# Side-chain replacements in a minibinder against a bacterial ATPase

The target was a bacterial ATPase, or possibly one domain of it: MKINRLQFSIDIKAGKTEIWQALWNERSYRDWAGVFLDGSYAITDDWKEGSKVLFLSPDQNGIYSIIKKHIPNKIMMFEHQGNVVKGKEQPIDDETKKWSGTTELYTLTEGTGYNILTVDIDVLDEHLHFMKNTFPKALERIKNNCR

The starting design was a 94-residue helical minibinder: MSKEEIRKKAKETIKEIWKLFREFASLPHPEDQSEFIKAVRKFYFKMMKYLGELYEKAESEEISKEEAEKILKFAKKALELVKKINEEVREELQ

A model of the two together, with the target as the first chain:
């Protein structure tokens, strides 16, 4: 099994606070995360570094992750840990060890007259085609929600 | 109600609660949340895990009718509580 590091970016003519809200606020998050799977959402007990986050479908299946870094308007980094099945965190078994520890990093930097949203994400070979086709669409949704 | 009907209704009720957790989780996430919102988040996070256990039990054909009824009764009470909490959360965030 092979892990690939992909990077996606988009230039957005909006302020950092507006872009950050389009990423993580309720309506916008559901819109852009829904491009990957309709009804996708995240739940956590706290927004702080070290907190656990569940990334879930409506049937409560998904993954659990740790917030490794969070600097508002600048950096959000998740480290993915394991599977969630019907709301229940699963142990990190041999299959899970193949991808546990992968990361997803969102960074916001300044360009000339715009801000640049960059996503660095670890992707398994079997998901490469899907991620390459889908993430740009999600980024366009984020940009559109900044208007 | 038959045991099978009770098990089905229990699972459906738990799914309704999960929908309300999704609605809560999808609300705006300001950097500085009130102590009330933080407490709700922690409570929902713990309840999510417990409901997963109850859902798994309700799927089992081996549970008794009495056990299924206890799960359904709990789920119905939890659903009404979560509805009320979500209303209070929405009022605070306006």
């Amino acid at each position: 099994m092979k892990i690939n590091r992909l990077q996606f970016s988009i230039d957005i003519k909006a302020g950092k606070t507006e872009i950050w809200q389009a990423l993580w606020n309720e309506r916008s998050y559901r819109d852009w995360a829904g491009v990957f799977l309709d009804g996708s959402y995240a739940i956590t007990d706290d927004w702080k570094e070290g907190s656990k986050v569940l990334f879930l479908s409506p049937d409560q299946n998904g993954i659990y992750s740790i917030i490794k870094k969070h600097i508002p308007n600048k950096i959000m980094m998740f480290e993915h840990q394991g599977n969630v099945v019907k709301g229940k965190e699963q142990p990190i078994d041999d299959e899970t060890k193949k991808w546990s520890g992968t990361t997803e990093l969102y960074t916001l930097t300044e360009g000339t007259g715009y801000n640049i949203l960059t996503v660095d994400i670890d992707v398994l070979d079997e998901h490469l085609h899907f991620m390459k086709n889908t993430f740009p669409k999600a980024l366009e949704r984020i940009k559109n929600n900044c208007r | 109600m038959s045991k099978e009907e009770i098990r089905k209704k229990a699972k459906e009720t738990i799914k309704e609660i999960w929908k309300l957790f999704r609605e809560f989780a999808s609300l705006p996430h300001p950097e500085d949340q009130s102590e009330f919102i933080k407490a709700v988040r922690k409570f929902y996070f713990k309840m999510m895990k417990y409901l997963g256990e109850l859902y798994e039990k309700a799927e089992s054909e081996e549970i008794s009718k009495e056990e299924a009824e206890k799960i359904l009764k709990f789920a119905k009470k939890a659903l009404e509580l979560v509805k009320k909490i979500n209303e209070e959360v929405r009022e605070e965030l306006q």

The modelled target site comprised strand residues (including Tyr41, Ile43, Leu54 and Leu56), helical residues (including Glu26, Arg27 and Arg30) and loops bearing Asp45, Pro58, Gln60 and Lys86 to Glu89. All structures and effects on binding were computed, not measured. Each mutant was made from and compared with the best design so far, called the template.

(1) Binder Trp18, in helix 1, was changed to Phe. Its contacts were unknown because the starting design could not be placed reliably on the target. The mutant was predicted to bind worse than the template. It also lacked a reliable placement, leaving the cause unclear.

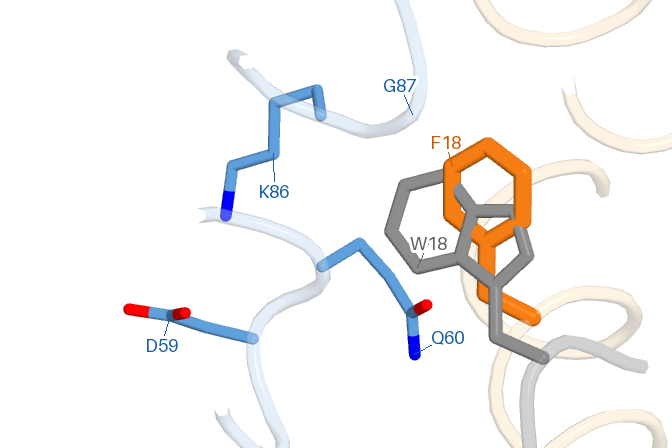
Trp18 to Phe, with the old side chain gray, the new one orange and target Asp59, Gln60, Lys86 and Gly87 blue. The close-ups each come from a single predicted structure, whose polar contacts are dashed; the text follows the consensus of the predictions, so the two can differ.

(2) Binder Tyr55, in helix 2 and likewise without known contacts, was changed to Ala. The complex was predicted to form less readily, and no dependable structure emerged to explain why.

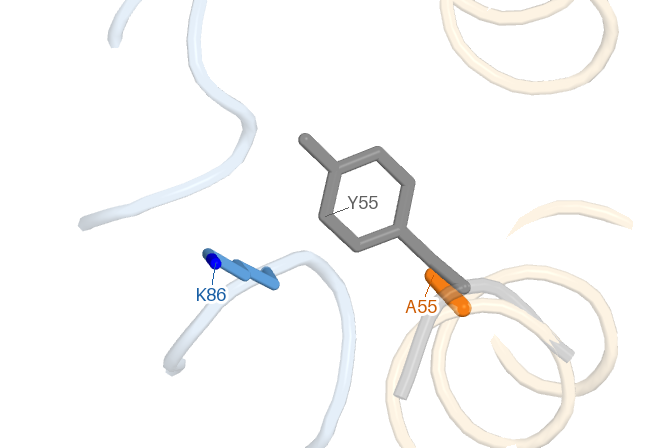
Tyr55 to Ala beside target Lys86.

(3) Binder Lys49, another helix 2 residue with undefined contacts, was changed to Asn. The mutant was predicted to associate more readily and became the template. The binder now took a defined position, with Asn49 grazing target Gly87 and Glu89. Such light contacts explained little, so removing the long, positive side chain may have mattered more.

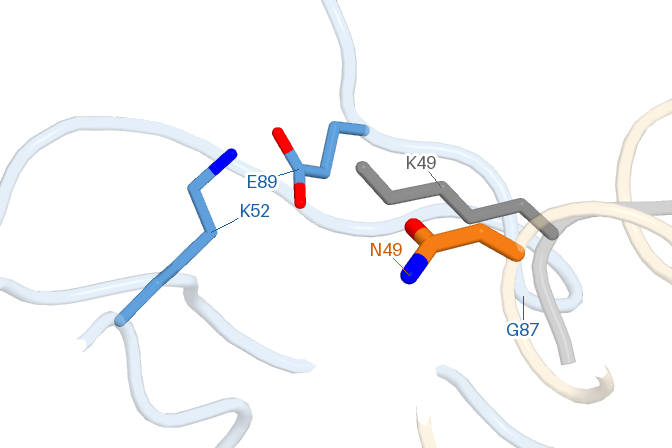
Lys49 to Asn with target Lys52, Gly87 and Glu89.

(4) Binder Tyr55, which now lay against target Lys86, was changed to Asn. Predicted binding was about the same, and the template was kept. Asn55 only brushed that lysine, suggesting that the ring's packing was dispensable here.

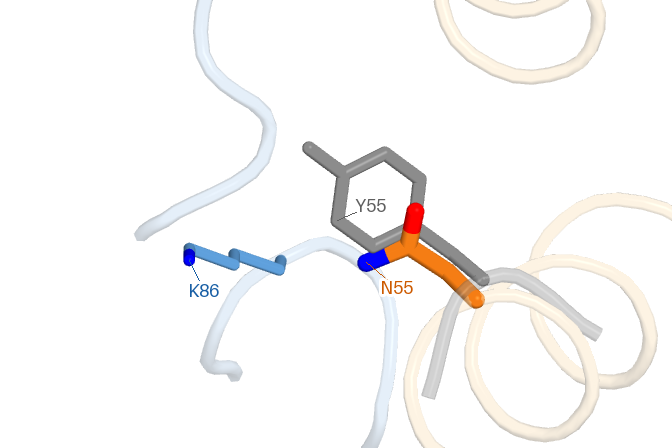
Tyr55 to Asn beside target Lys86.

(5) Binder Ala25, in helix 1 and lightly touching target Glu26 and Arg27, was changed to Val. The mutant was predicted to bind about as well as the template and was not retained. Val25 packed against target Tyr41 and Ile43, but binder Arg22, His29 and Met48 lost contacts with target Arg30, Glu26 and Tyr41, respectively, perhaps cancelling the gain.

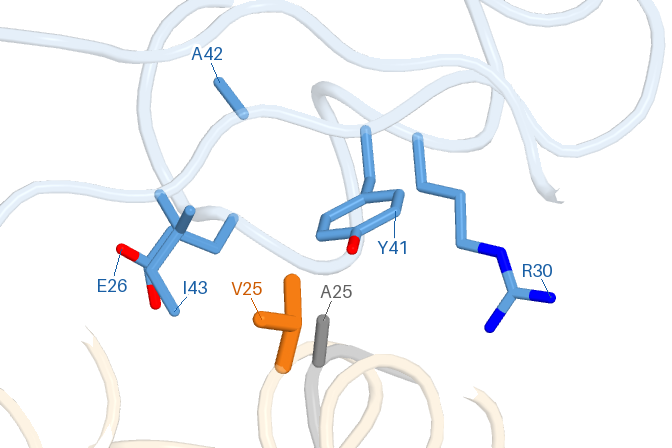
Ala25 to Val with target Glu26, Arg30, Tyr41 and Ile43.

(6) This mutant combined Arg22 to Tyr, Ser26 to Glu, Tyr55 to Asp and Glu59 to Arg. In helix 1, binder Arg22 and Ser26 had hydrogen-bonded to target Arg30, while in helix 2, Tyr55 had packed against target Lys86 and Glu59 had formed a salt bridge with it. The complex was predicted to form far less readily and lost its defined arrangement. Placing a positive charge near the lysine may have contributed, although no replacement was isolated.

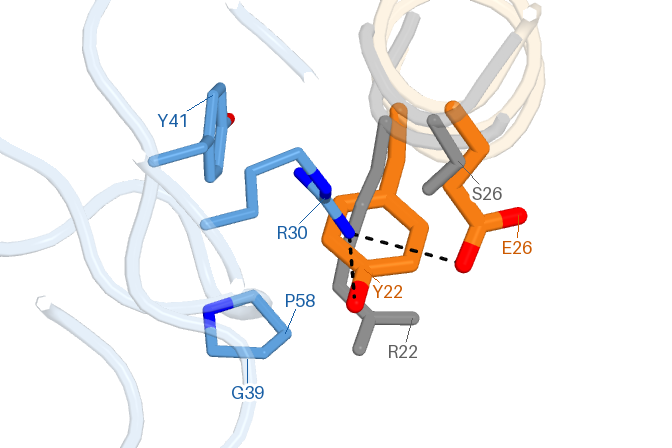
Arg22 to Tyr and Ser26 to Glu with target Arg30, Tyr41 and Pro58.

(7) Binder Met48, in helix 2 and resting on target Tyr41, Ile43 and Leu56, was changed to Ala. The mutant was predicted to associate less readily and could not be positioned reliably. This template apparently depended on methionine covering that hydrophobic patch.

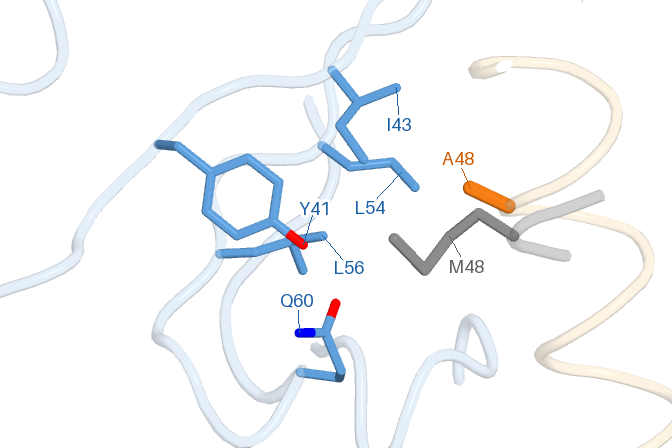
Met48 to Ala with target Tyr41, Ile43, Leu54 and Leu56.

(8) Trp18 to Phe, Leu27 to Gln, Tyr44 to Phe and Asn49 to Lys were made together. Binder Trp18 had packed against target Gln60 and Lys86, while the others had grazed target Arg27, Ile43 and the Gly87 loop, respectively. Predicted binding was impaired, and the binding mode became uncertain. The changes at binder positions 18 and 49 were plausible causes, given mutants 1 and 3.

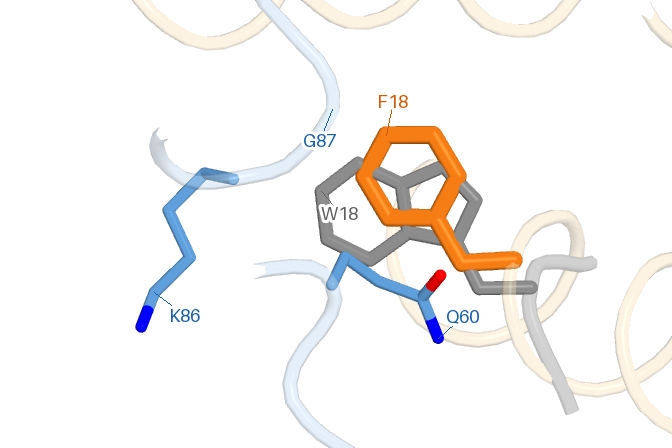
Trp18 to Phe with target Gln60, Lys86 and Gly87.

(9) This mutant combined Ala25 to Val, Leu27 to Met, His29 to Phe and Lys73 to Glu. Binder Ala25 and Leu27 had lightly touched target Arg27, loop residue His29 had hydrogen-bonded to target Asn25 and Glu26, and Lys73 in helix 3 had no lasting contact. The mutant was predicted to bind better and became the template. Val25 packed against target Tyr41, Met27 and Phe29 made only glancing contacts, and Glu73 made no steady ones. Hydrophobic packing may have helped, but valine alone had been neutral, so credit could not be assigned.

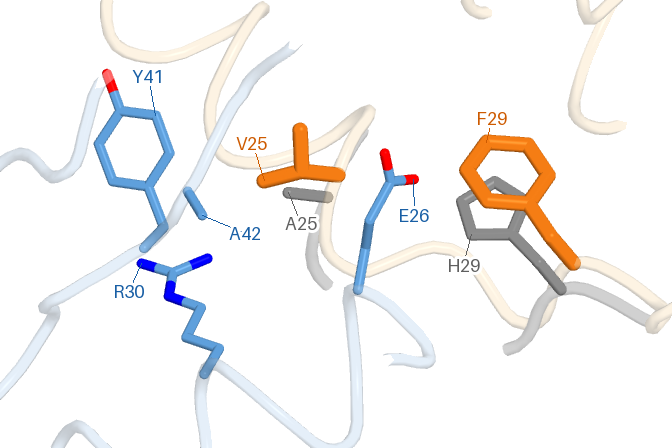
Ala25 to Val and His29 to Phe with target Glu26, Arg30 and Tyr41.

(10) Binder Arg41, in helix 2, was changed to Asn. It had formed a salt bridge with target Glu26 and lain against target Thr44 and Asp45. The complex was predicted to form far less readily, with no reliable geometry. A short, neutral side chain probably could neither reach nor complement these acidic residues.

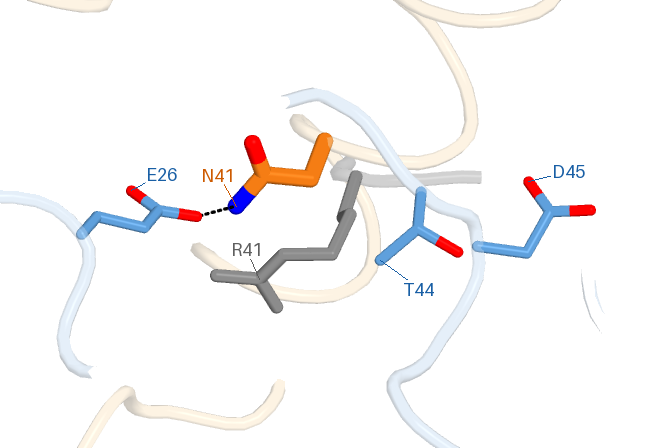
Arg41 to Asn with target Glu26, Thr44 and Asp45.

(11) Binder Met48, now packed against target Ile43 and Leu56, was again changed to Ala. The mutant was predicted to associate about as readily as the template, which was kept. Ala48 grazed target Ile43 and Gly87, and binder Trp18 gained packing against that glycine, possibly compensating for the lost bulk.

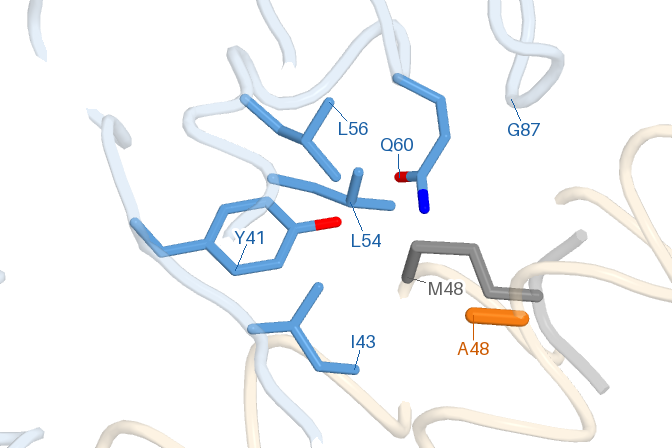
Met48 to Ala with target Ile43, Leu56 and Gly87.

(12) Binder Tyr55, still resting on target Lys86, was again changed to Asn. Predicted binding improved, and the mutant became the template. Asn55 only skimmed the lysine, as in mutant 4, so its contacts did not explain the gain. The benefit apparently depended on the replacements inherited from mutant 9.

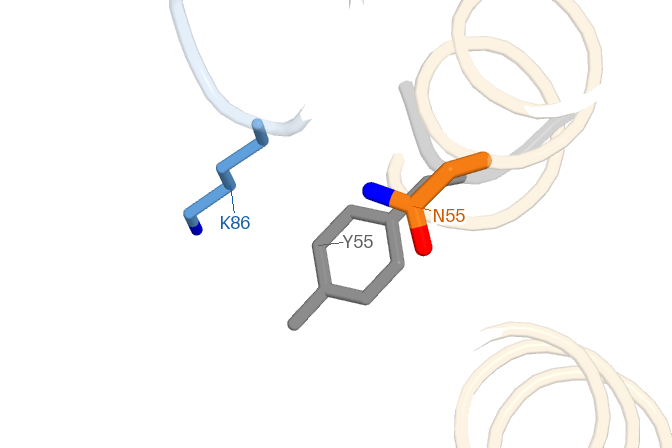
Tyr55 to Asn beside target Lys86.

(13) Binder Glu56, in helix 2, was changed to Ile. It had packed against target Lys88 and formed a salt bridge with it. The mutant was predicted to bind far worse and had no dependable placement. Isoleucine presumably left the lysine without a charge partner.

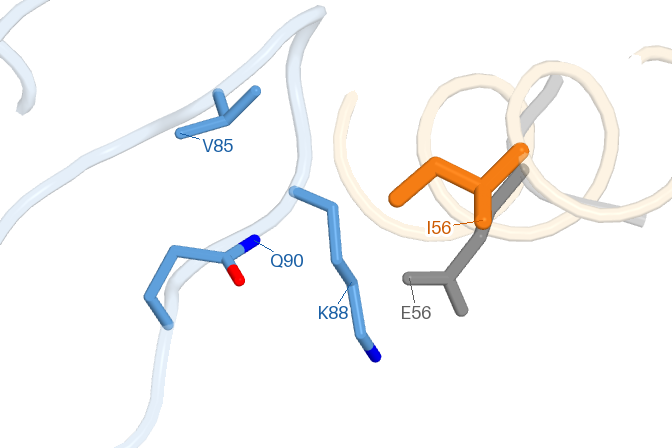
Glu56 to Ile with target Val85, Lys88 and Gln90.

(14) Binder Met48, still against target Ile43 and Leu56, was changed to Ala in the Asn55 template. The mutant was predicted to associate far more readily and became the template. Ala48 only brushed target Gly87, while binder Trp18 exchanged packing on target Lys86 for target Leu56. Binder Ser26 gained a backbone hydrogen bond to target Arg27, and binder Pro28 packed against the same arginine. Only position 55 distinguished this mutant from mutant 11, suggesting that smaller residues at both 48 and 55 let the binder settle differently.

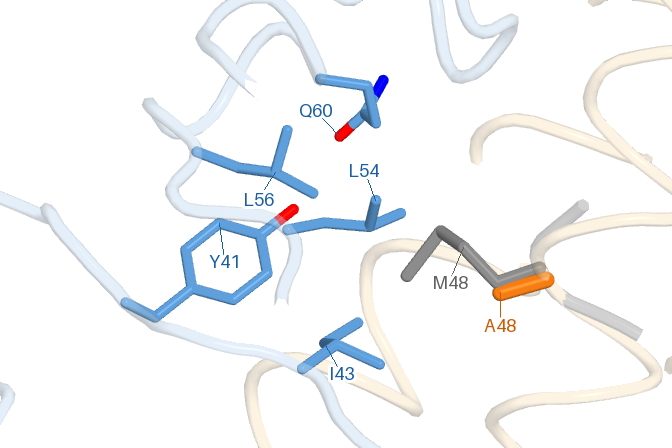
Met48 to Ala with target Tyr41, Ile43, Leu56 and Gln60.

(15) Arg22 to Tyr, Phe29 to Lys, Arg41 to Thr and Glu56 to Leu were made together. Binder Arg22 had hydrogen-bonded to target Arg30, Pro58 and Gln60, and Phe29 had made a backbone hydrogen bond to target Asn25. Binder Arg41 and Glu56 had paired with target Glu26 and Lys88. Predicted binding was severely impaired, with no clear binding mode. Losing both salt bridges was a likely cause, given mutants 10 and 13.

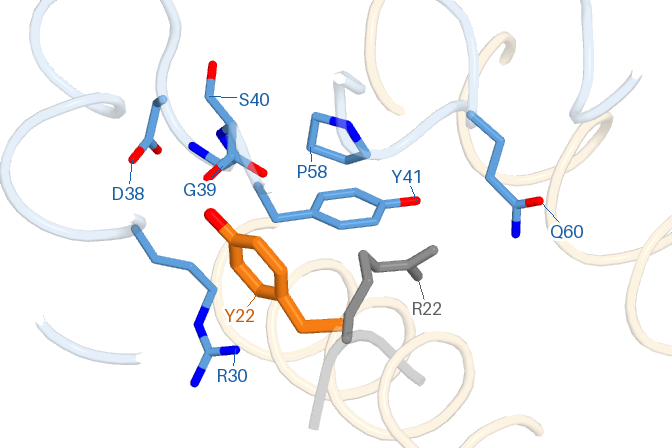
Arg22 to Tyr with target Arg30, Tyr41, Pro58 and Gln60.

(16) This mutant combined Trp18 to Leu, Val25 to Leu, Glu31 to Asp and Phe45 to Leu. Binder Trp18 had contacted target Ile43, Leu56 and Gln60, while Val25 and Glu31 had rested on target Tyr41 and Gln21, respectively. Binder Phe45, in helix 2, had covered target Ile43 to Asp45, Lys52 and Leu54. The mutant was predicted to bind far worse and could not be placed reliably. Leucine may have been too small to replace the aromatic rings, although the effects were not separated.

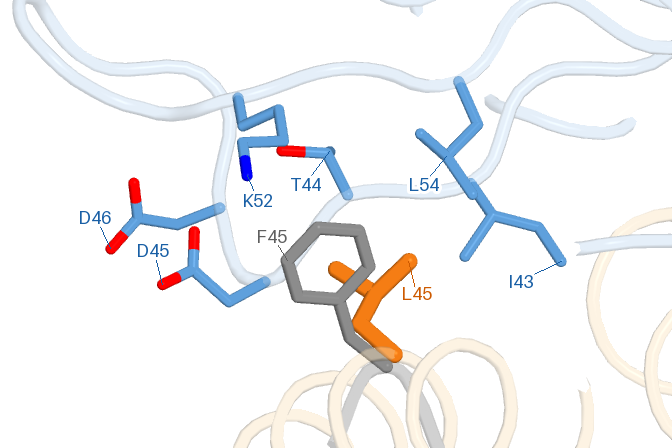
Phe45 to Leu, laid onto the template's pose, with target Ile43, Thr44, Asp45, Lys52 and Leu54.

The best design was mutant 14, predicted to bind far better than the starting design. It carried Ala25 to Val, Leu27 to Met, His29 to Phe, Met48 to Ala, Lys49 to Asn, Tyr55 to Asn and Lys73 to Glu, and its interface was modelled with confidence.

Its sequence was: MSKEEIRKKAKETIKEIWKLFREFVSMPFPEDQSEFIKAVRKFYFKMANYLGELNEKAESEEISKEEAEKILEFAKKALELVKKINEEVREELQ

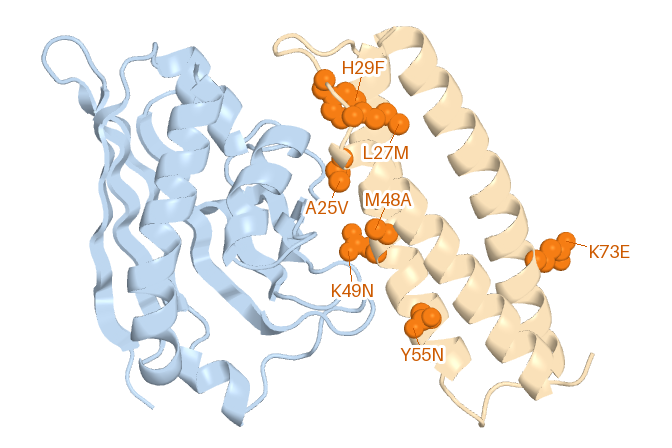
The final complex, with the target pale blue, the binder pale orange and side chains differing from the start as orange spheres.

Overall, the predictions favored hydrophobic packing flanked by complementary charges. The clearest requirements were a long, positive side chain at binder position 41 for target Glu26 and an acidic one at 56 for target Lys88. Contacts and combined replacements gave less direct support to large aromatics at binder positions 18 and 45 over the target strands, Val25 against target Tyr41, hydrogen-bonding Arg22 and Ser26 near target Arg30, and Glu59 opposite target Lys86.

The predictions also favored Asn over Lys at binder position 49 and, once the other replacements were present, Asn at 55 with Ala at 48. They disfavored breaking the salt bridges, shrinking binder Trp18, or trimming binder positions 48 and 55 to Ala in the early templates.